Engineer: The target is a gamma-glutamylcyclotransferase AIG2-like domain-containing protein from Novosphingobium, possibly just one domain of it.

Its sequence is: MKKRFFFYGTLTHAHDNPVTRAVLPLLGPARRGWVRGRLHAVRHGEGWYPVLTPVSAGSVSGRVFGYVYDSGPRFTRATLRLLDSYENCDPRRPARSEYRRRTVTVHVPGQGTVRADAYLFNRPLHPGLCPIPGGDFAAFIATRGLSALGSGRAGARRR

The starting design, a 71-residue minibinder, is: SRSAFEEFLKQLSEEELEDLKAILEAMMKDGSTGHSSGFFRPHFPDRRNIREQLELVEEELREKEKEEEQR

A model of the two together, with the target as the first chain:
């Protein structure tokens, strides 16, 4: 099936985890891009993952950096179903899902804009969310010596 | 439902089934591990549900292998 994704977290080539290694071969080459929105990090155990909150009309703008991937020839509806399941996104029960998959406008330098599906946070903001003001999850992990969820250990020191 | 998923799997090629198997196996190995705890767990799929899907994919792969041997 033909799909286009914007991934801004653990499901990118910037993070080495088992699910990403299994999914990336079913996608085309990465294109660096950004969307308007706000990014927060969530800690679970020793791992971290990001949540993207969409920009509403009149809100303070920010840039959230990530990558655009087109689906490859072996990408199927079953692949999409597993991605939605992995992201805790059930299209049939949206009120109970932590993420919802929505089409967003992605700015791709040198290529203008493209439309891609992204997993957006579907829960209220709460005190456990850590803002990422730079909008770059990979940089947040690297500069703080943290681990992305599912990757084992990324940092040698904690502050 | 389970029966709809089984019928869908029968329509997939062996290569597509192997791709799904690899993803399901990776999800089983996710280092954040365990079943839902009632806390926000967006990268922690229910392992019981994932195990059931993996078993169905593996069963369908075995069925395709039998068909190939009987040709």
């Amino acid at each position: 099936m033909k799909k286009r994704f914007f991934f801004y977290g653990t499901l990118t080539h910037a993070h080495d985890n088992p699910v990403t290694r299994a999914v990336l071969p079913l996608l085309g080459p990465a294109r660096r891009g950004w969307v308007r929105g706000r990014l927060h990090a969530v800690r679970h155990g020793e791992g971290w993952y990001p949540v993207l909150t969409p920009v509403s009309a009149g809100s303070v703008s920010g840039r959230v950096f990530g990558y655009v991937y087109d689906s490859g020839p072996r990408f199927t509806r079953a692949t999409l179903r597993l991605l939605d399941s992995y992201e805790n996104c059930d299209p049939r029960r949206p009120a109970r899902s932590e993420y919802r998959r929505r089409t967003v406008t992605v700015h791709v330098p040198g290529q203008g804009t493209v439309r891609a599906d992204a997993y957006l946070f579907n829960r209220p903001l709460h005190p456990g969310l850590c803002p990422i003001p730079g909008g770059d999850f990979a940089a947040f992990i690297a500069t703080r010596g943290l681990s992305a969820l599912g990757s084992g250990r990324a940092g040698a020191r904690r502050r | 439902s389970r029966s709809a998923f089984e019928e869908f799997l029968k329509q997939l090629s062996e290569e597509e089934l192997e791709d799904l198997k690899a993803i399901l196996e990776a999800m089983m190995k996710d280092g954040s591990t365990g079943h839902s705890s009632g806390f926000f767990r967006p990268h922690f799929p229910d392992r019981r549900n994932i195990r059931e899907q993996l078993e169905l994919v593996e069963e369908e792969l075995r069925e395709k292998e039998k068909e190939e041997e009987q040709r």

How does it sit?

Analyst: Every structure and effect on binding here comes from computation, not experiment. The binder's second helix makes most of the contact. Its L20, I23, L24, A26 and M27 cover a largely nonpolar helical surface formed by target P18, V19, A22, V23, A78, L82 and Y86, while its E15 and D19 form salt bridges with target R74. The flanking helices and a loop add further contacts.

Engineer: Call the best design so far the template. Rank the binder swap A26F against it: which is predicted to bind more strongly?

Analyst: The template, by a wide predicted margin. Binder A26, in the second helix, rests against target P18 and V19. With phenylalanine there, the mutant cannot be placed reliably on the target. A methyl group lets helices approach closely, and the ring probably interferes with that fit.

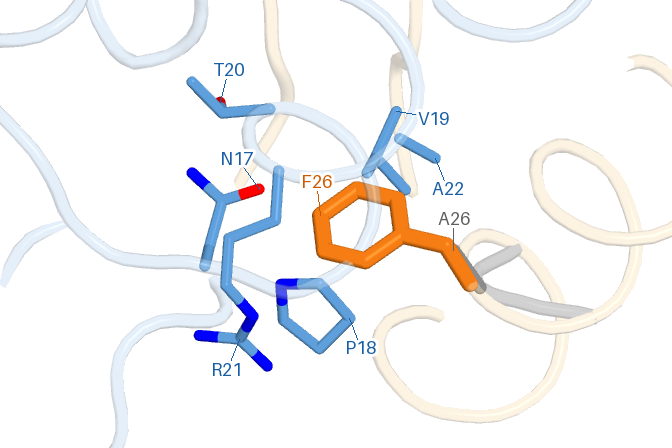
A26F overlaid on the template's pose near target P18, V19 and A22, with the old side chain gray, the new one orange and target residues blue. These views use one predicted model apiece and draw its polar contacts as dashes; some don't hold up in repeat predictions, and the text doesn't count them.

Engineer: Would F44Q be expected to bind less well than the template?

Analyst: No, comparable binding is predicted. Binder F44 reaches from a loop to target L149. Glutamine finds no lasting partner and the binder shifts, so that hydrophobic contact seems dispensable. The template stays.

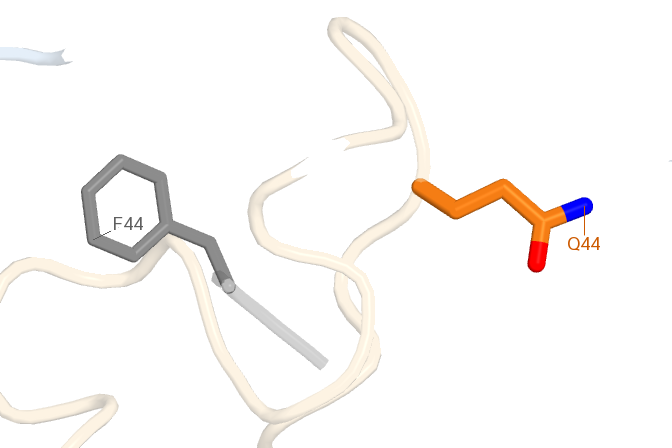
F44Q, with the old binder overlaid on the new pose and no target residue close enough to draw.

Engineer: Is E15D+P42F better, worse or a tie?

Analyst: Far worse, as modelled, with no dependable bound arrangement. In the template, binder E15 pairs with target R74, and the loop residue P42 grazes target N88 and E98. Aspartate shortens the acid's reach, while phenylalanine adds bulk and removes proline's restraint on the backbone. Either could be responsible.

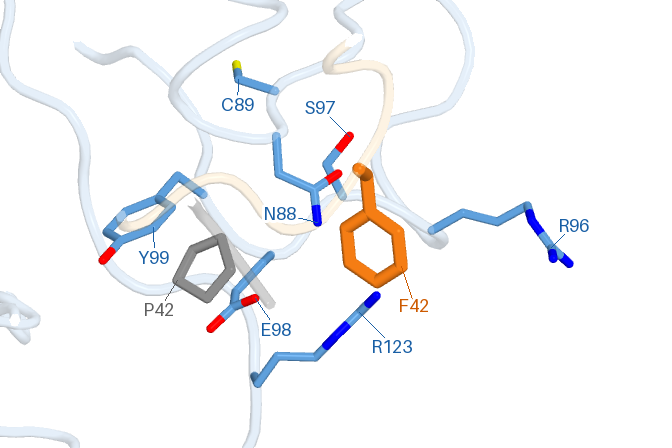
P42F overlaid on the template's pose near target N88, R96, E98 and R123.

Engineer: Which ranks higher, E16F+Q53G or the template?

Analyst: The template is predicted to bind far more strongly. Binder E16, in the second helix, lies against target T76, and Q53, in the third, hydrogen-bonds to target R81. The mutant has no convincing placement. It trades an acid for a ring and puts glycine, a poor helix former, in place of a hydrogen-bonding side chain, but those effects cannot be separated.

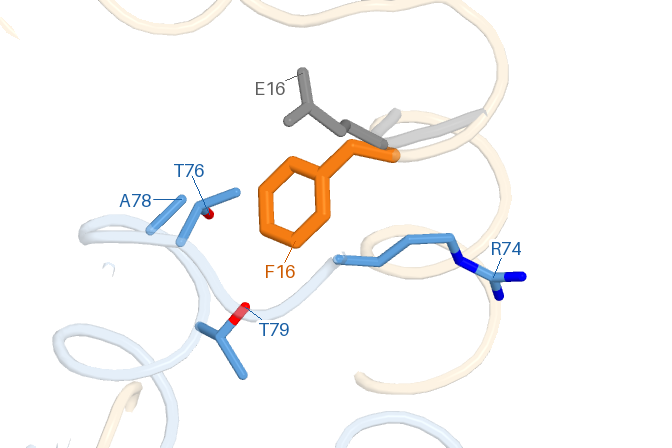
E16F overlaid on the template's pose near target R74, T76, A78 and T79.

Engineer: Is weaker binding predicted for E15A?

Analyst: No, the prediction is about level, so the template stands. Alanine gives up the salt bridge and only brushes target R74. The binder shifts, and its H43 gains a hydrogen bond to target N88, which may compensate. Since the E15 bridge seems expendable, P42F becomes the likelier culprit in the earlier pair, though aspartate itself is untested alone.

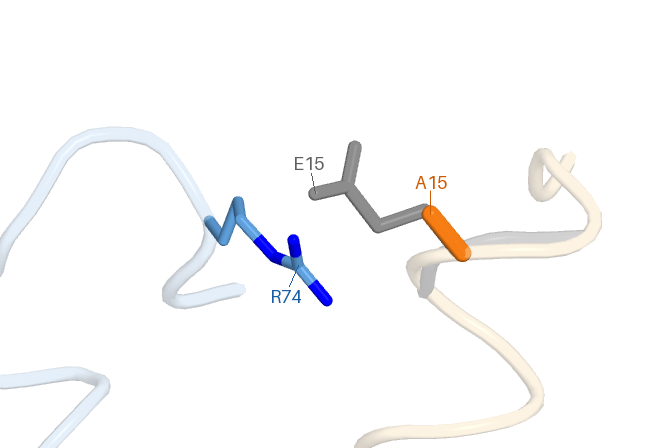
E15A beside target R74.

Engineer: How would you tag I23L+A26V?

Analyst: Much worse, by prediction. Binder I23 nestles among target A22, V23 and L82, one helical turn from A26. The mutant yields no trustworthy complex. Leucine moves a branch point and valine adds one, so this surface may be sensitive to shape even when the chemistry stays hydrophobic. Neither swap can be singled out.

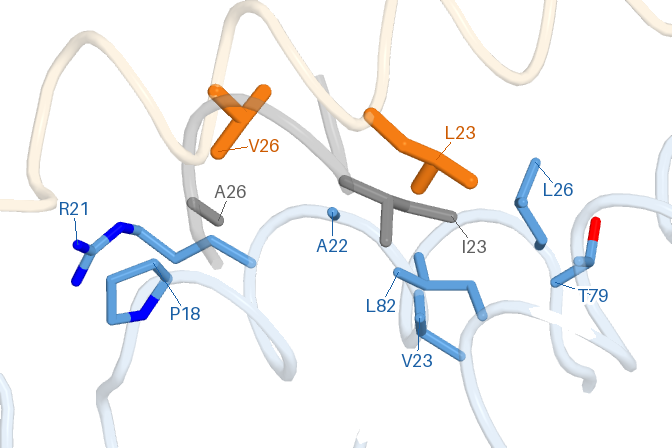
I23L+A26V near target P18, A22, V23 and L82.

Engineer: Rank L20I+A22V against the template.

Analyst: Their predicted binding looks equivalent. Both swaps are in the second helix. Isoleucine keeps leucine's contact with target A78 and adds target L82, while binder position 22 goes from skimming the target's own A22 to resting on it. The pose adjusts, and the extra contact brings no clear benefit, so neither swap is kept.

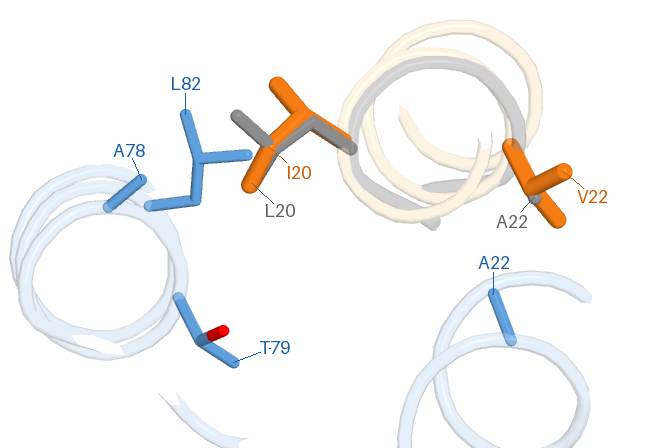
L20I+A22V beside target A22, A78, T79 and L82.

Engineer: Would you anticipate a loss with E16K?

Analyst: Yes, far weaker binding is predicted, and no reliable pose emerges. The glutamate's contact is with target T76, but target R74 is close by. Both lysine and the earlier phenylalanine remove a negative charge beside that arginine, which may be the common problem. The T76 contact alone does not explain so large a drop.

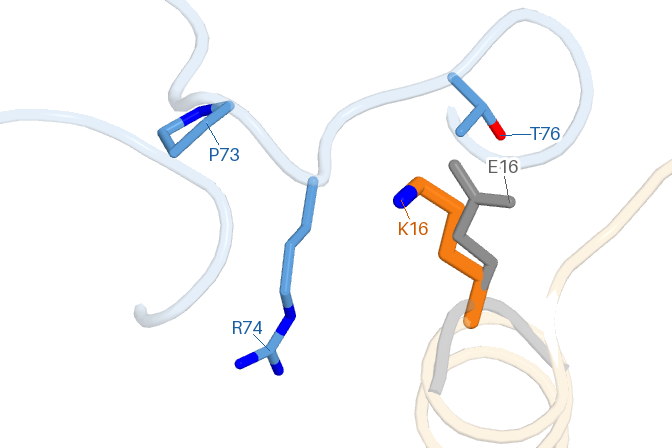
E16K overlaid on the template's pose near target P73, R74 and T76.

Engineer: Better, worse or tie for F5Y?

Analyst: A computed tie, leaving the template unchanged. Binder F5, in the first helix, has only glancing contact with target R81, and so does tyrosine. The binder moves, but the added hydroxyl finds no evident partner.

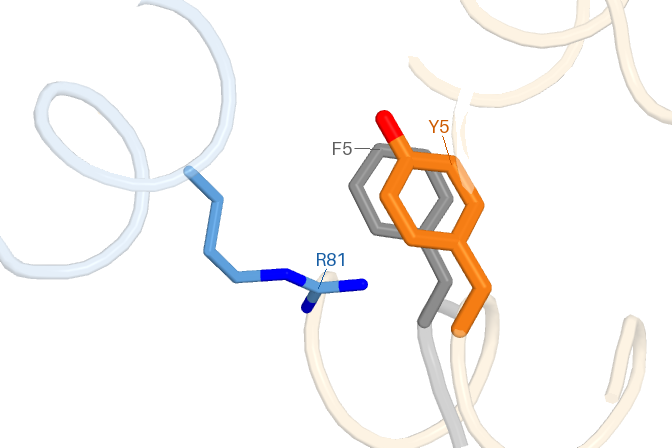
F5Y beside target R81.

Engineer: Between D30M and the template, which is expected to bind more strongly?

Analyst: The mutant appears stronger in the prediction. Binder D30, in the second helix, hydrogen-bonds to target Y86. Methionine gives up that bond but lies against target P18, V19, Y86 and G150, and binder F44 also comes to rest on that tyrosine. A flexible, nonpolar side chain probably suits this pocket better than an acid, which is costly to shield from water. D30M joins the template.

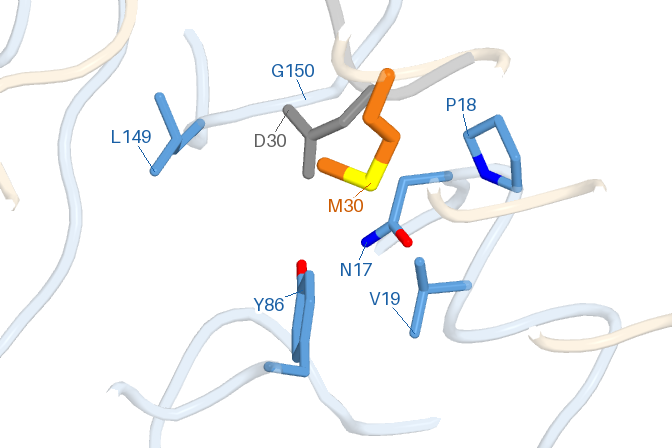
D30M among target P18, V19, Y86 and G150.

Engineer: Would L20M+A26W be expected to bind less well than this template?

Analyst: Yes, much less well in the prediction, with no credible docked arrangement. Binder L20 now contacts target A78, T79 and L82, while A26 still faces target P18 and V19. Tryptophan crowding that close approach would fit the A26F result, although methionine at 20 may contribute.

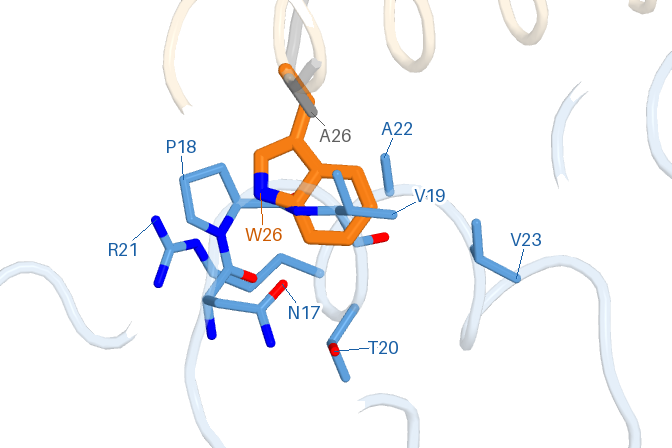
A26W overlaid on the template's pose near target P18, V19, A22 and V23.

Engineer: What tag does K29E+S37K get?

Analyst: Better, as computed, and both swaps are carried forward. Position 29, in the second helix, touches target P18 before and after. In the binder's loop, S37 only grazes target H44, whereas lysine reaches target Y49, Y99 and L149, hydrogen-bonding to Y99 and forming a salt bridge with target E87.

The pose shifts too. Binder H35, S36 and F40 gain contacts with target G150, H44 and S85 respectively, while binder F5, F44 and P45 each lose a partner. Lysine's reach is a plausible explanation, but the charge reversal at 29 could matter as well.

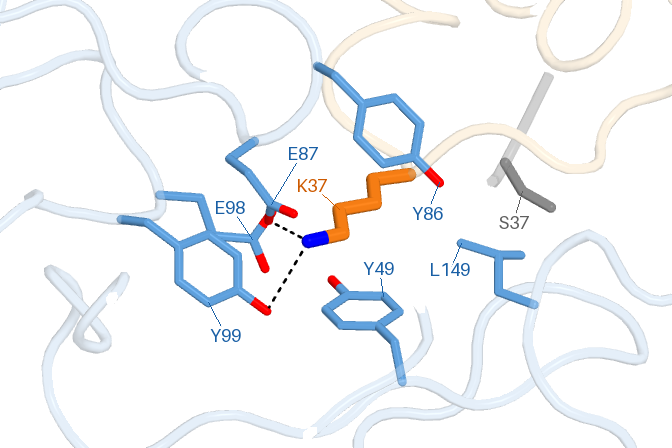
S37K near target Y49, E87, Y99 and L149, with the old binder overlaid on the new pose.

Engineer: Where does D19E rank against the template?

Analyst: Far below it in predicted binding. Both acids form a salt bridge with target R74, but glutamate loses aspartate's contact with target L26. The binder shifts: its L20 picks up target L82, while its S36 and K37 lose contacts with target H44 and L149. The extra methylene may push the helix out of its preferred position, so matching the charge seems insufficient.

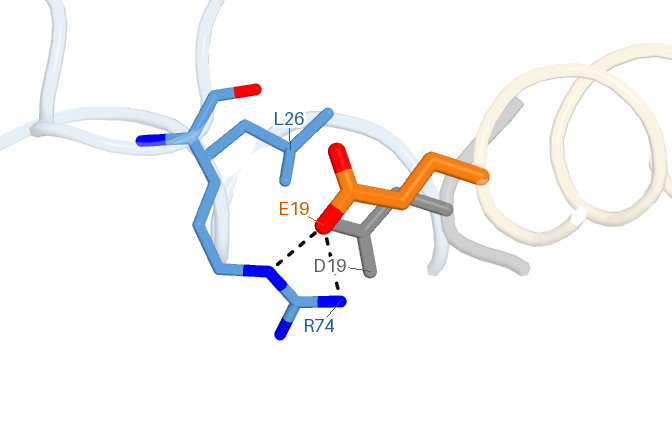
D19E beside target L26 and R74.

Engineer: Would weaker binding be predicted with F8D?

Analyst: No, the prediction is for better binding, and F8D enters the template. Binder F8, in the first helix, leans on target R77 and A78. Aspartate leaves A78 but forms salt bridges with target R77 and R81, a turn apart on one helix. That positive patch apparently prefers an acid to a ring.

As the pose changes, binder F5 and L20 gain contact with target L82. Binder S36 loses its backbone hydrogen bond to target H44, and K37 loses target Y49 and E87, so the gain comes despite those losses in the loop.

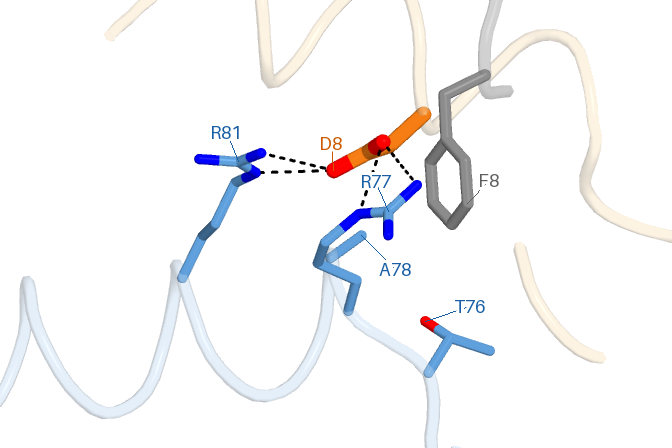
F8D beside target R77, A78 and R81.

Engineer: And A4E: better, worse or tie?

Analyst: The prediction is a tie, so the swap is not kept. Binder A4, in the first helix, just reaches target R81, and glutamate forms a salt bridge with it. That arginine already pairs with binder D8, which may leave little for another acid to add.

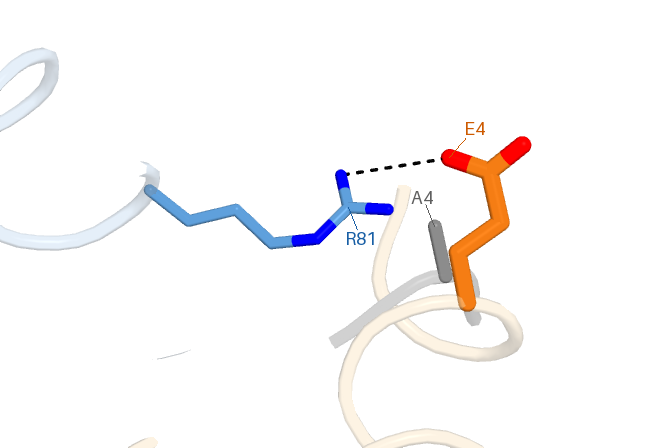
A4E beside target R81.

Engineer: Rank S1T+A26Y against the template.

Analyst: The template is predicted to bind more strongly. At the binder's tip, serine skims target R81 and R92, and threonine only R92. Tyrosine at 26 keeps target P18 and V19 and adds target A22. Binder E15 regains its bridge to target R74, but E29 loses target P18. The loss is milder than with the other replacements at 26, on a different template, yet it again suggests that alanine fits best. A role for S1T cannot be excluded.

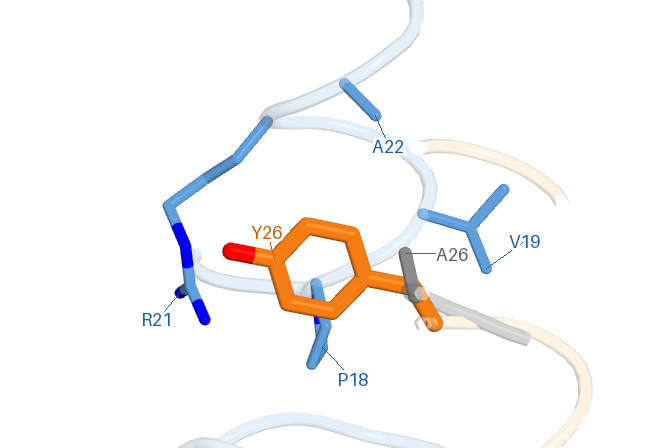
A26Y beside target P18, V19, R21 and A22.

Engineer: Which design is best overall?

Analyst: The one carrying F8D+K29E+D30M+S37K. It is predicted to bind far better than the start, with a confidently modelled interface.

Its sequence is: SRSAFEEDLKQLSEEELEDLKAILEAMMEMGSTGHSKGFFRPHFPDRRNIREQLELVEEELREKEKEEEQR

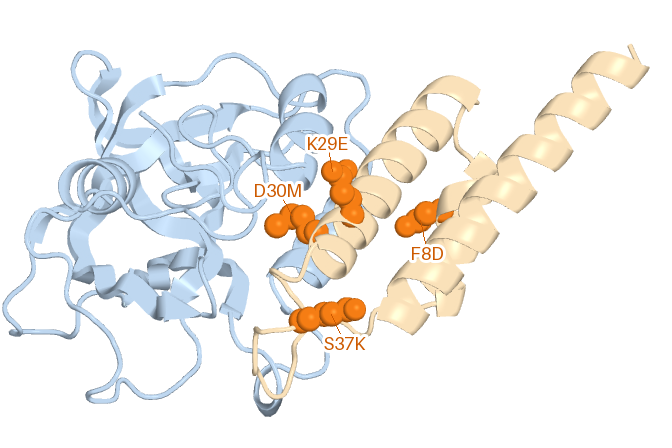
The final complex, with the target pale blue, the binder pale orange and side chains that differ from the start as orange spheres.

Engineer: What does this target want from a binder?

Analyst: The predictions favor a closely fitted, nonpolar helix face. Binder L20, I23 and L24 gather around target L82, M27 meets target Y86, a small A26 sits against target P18 and V19, and M30 spans that pair and Y86. Around this face, they favor well-placed acids: D8 between target R77 and R81, the short D19 at target R74, and E16 beside target T76.

The binder's loop adds polar contacts, with the backbone of F39 and F40 bonding to target H44, R41 pairing with target E98, and H43 bonding to target N88, R96 and R123. Most of those positions are untested by swaps. E29 and K37 are supported only as a pair, and K37 has no steady contact in the final model.

The predictions argue against enlarging position 26, lengthening the acid at 19 or putting lysine at 16, and less certainly against disturbing I23 or P42. Extra contacts alone, whether from isoleucine at 20 with valine at 22 or from another acid at target R81, bring no clear predicted gain.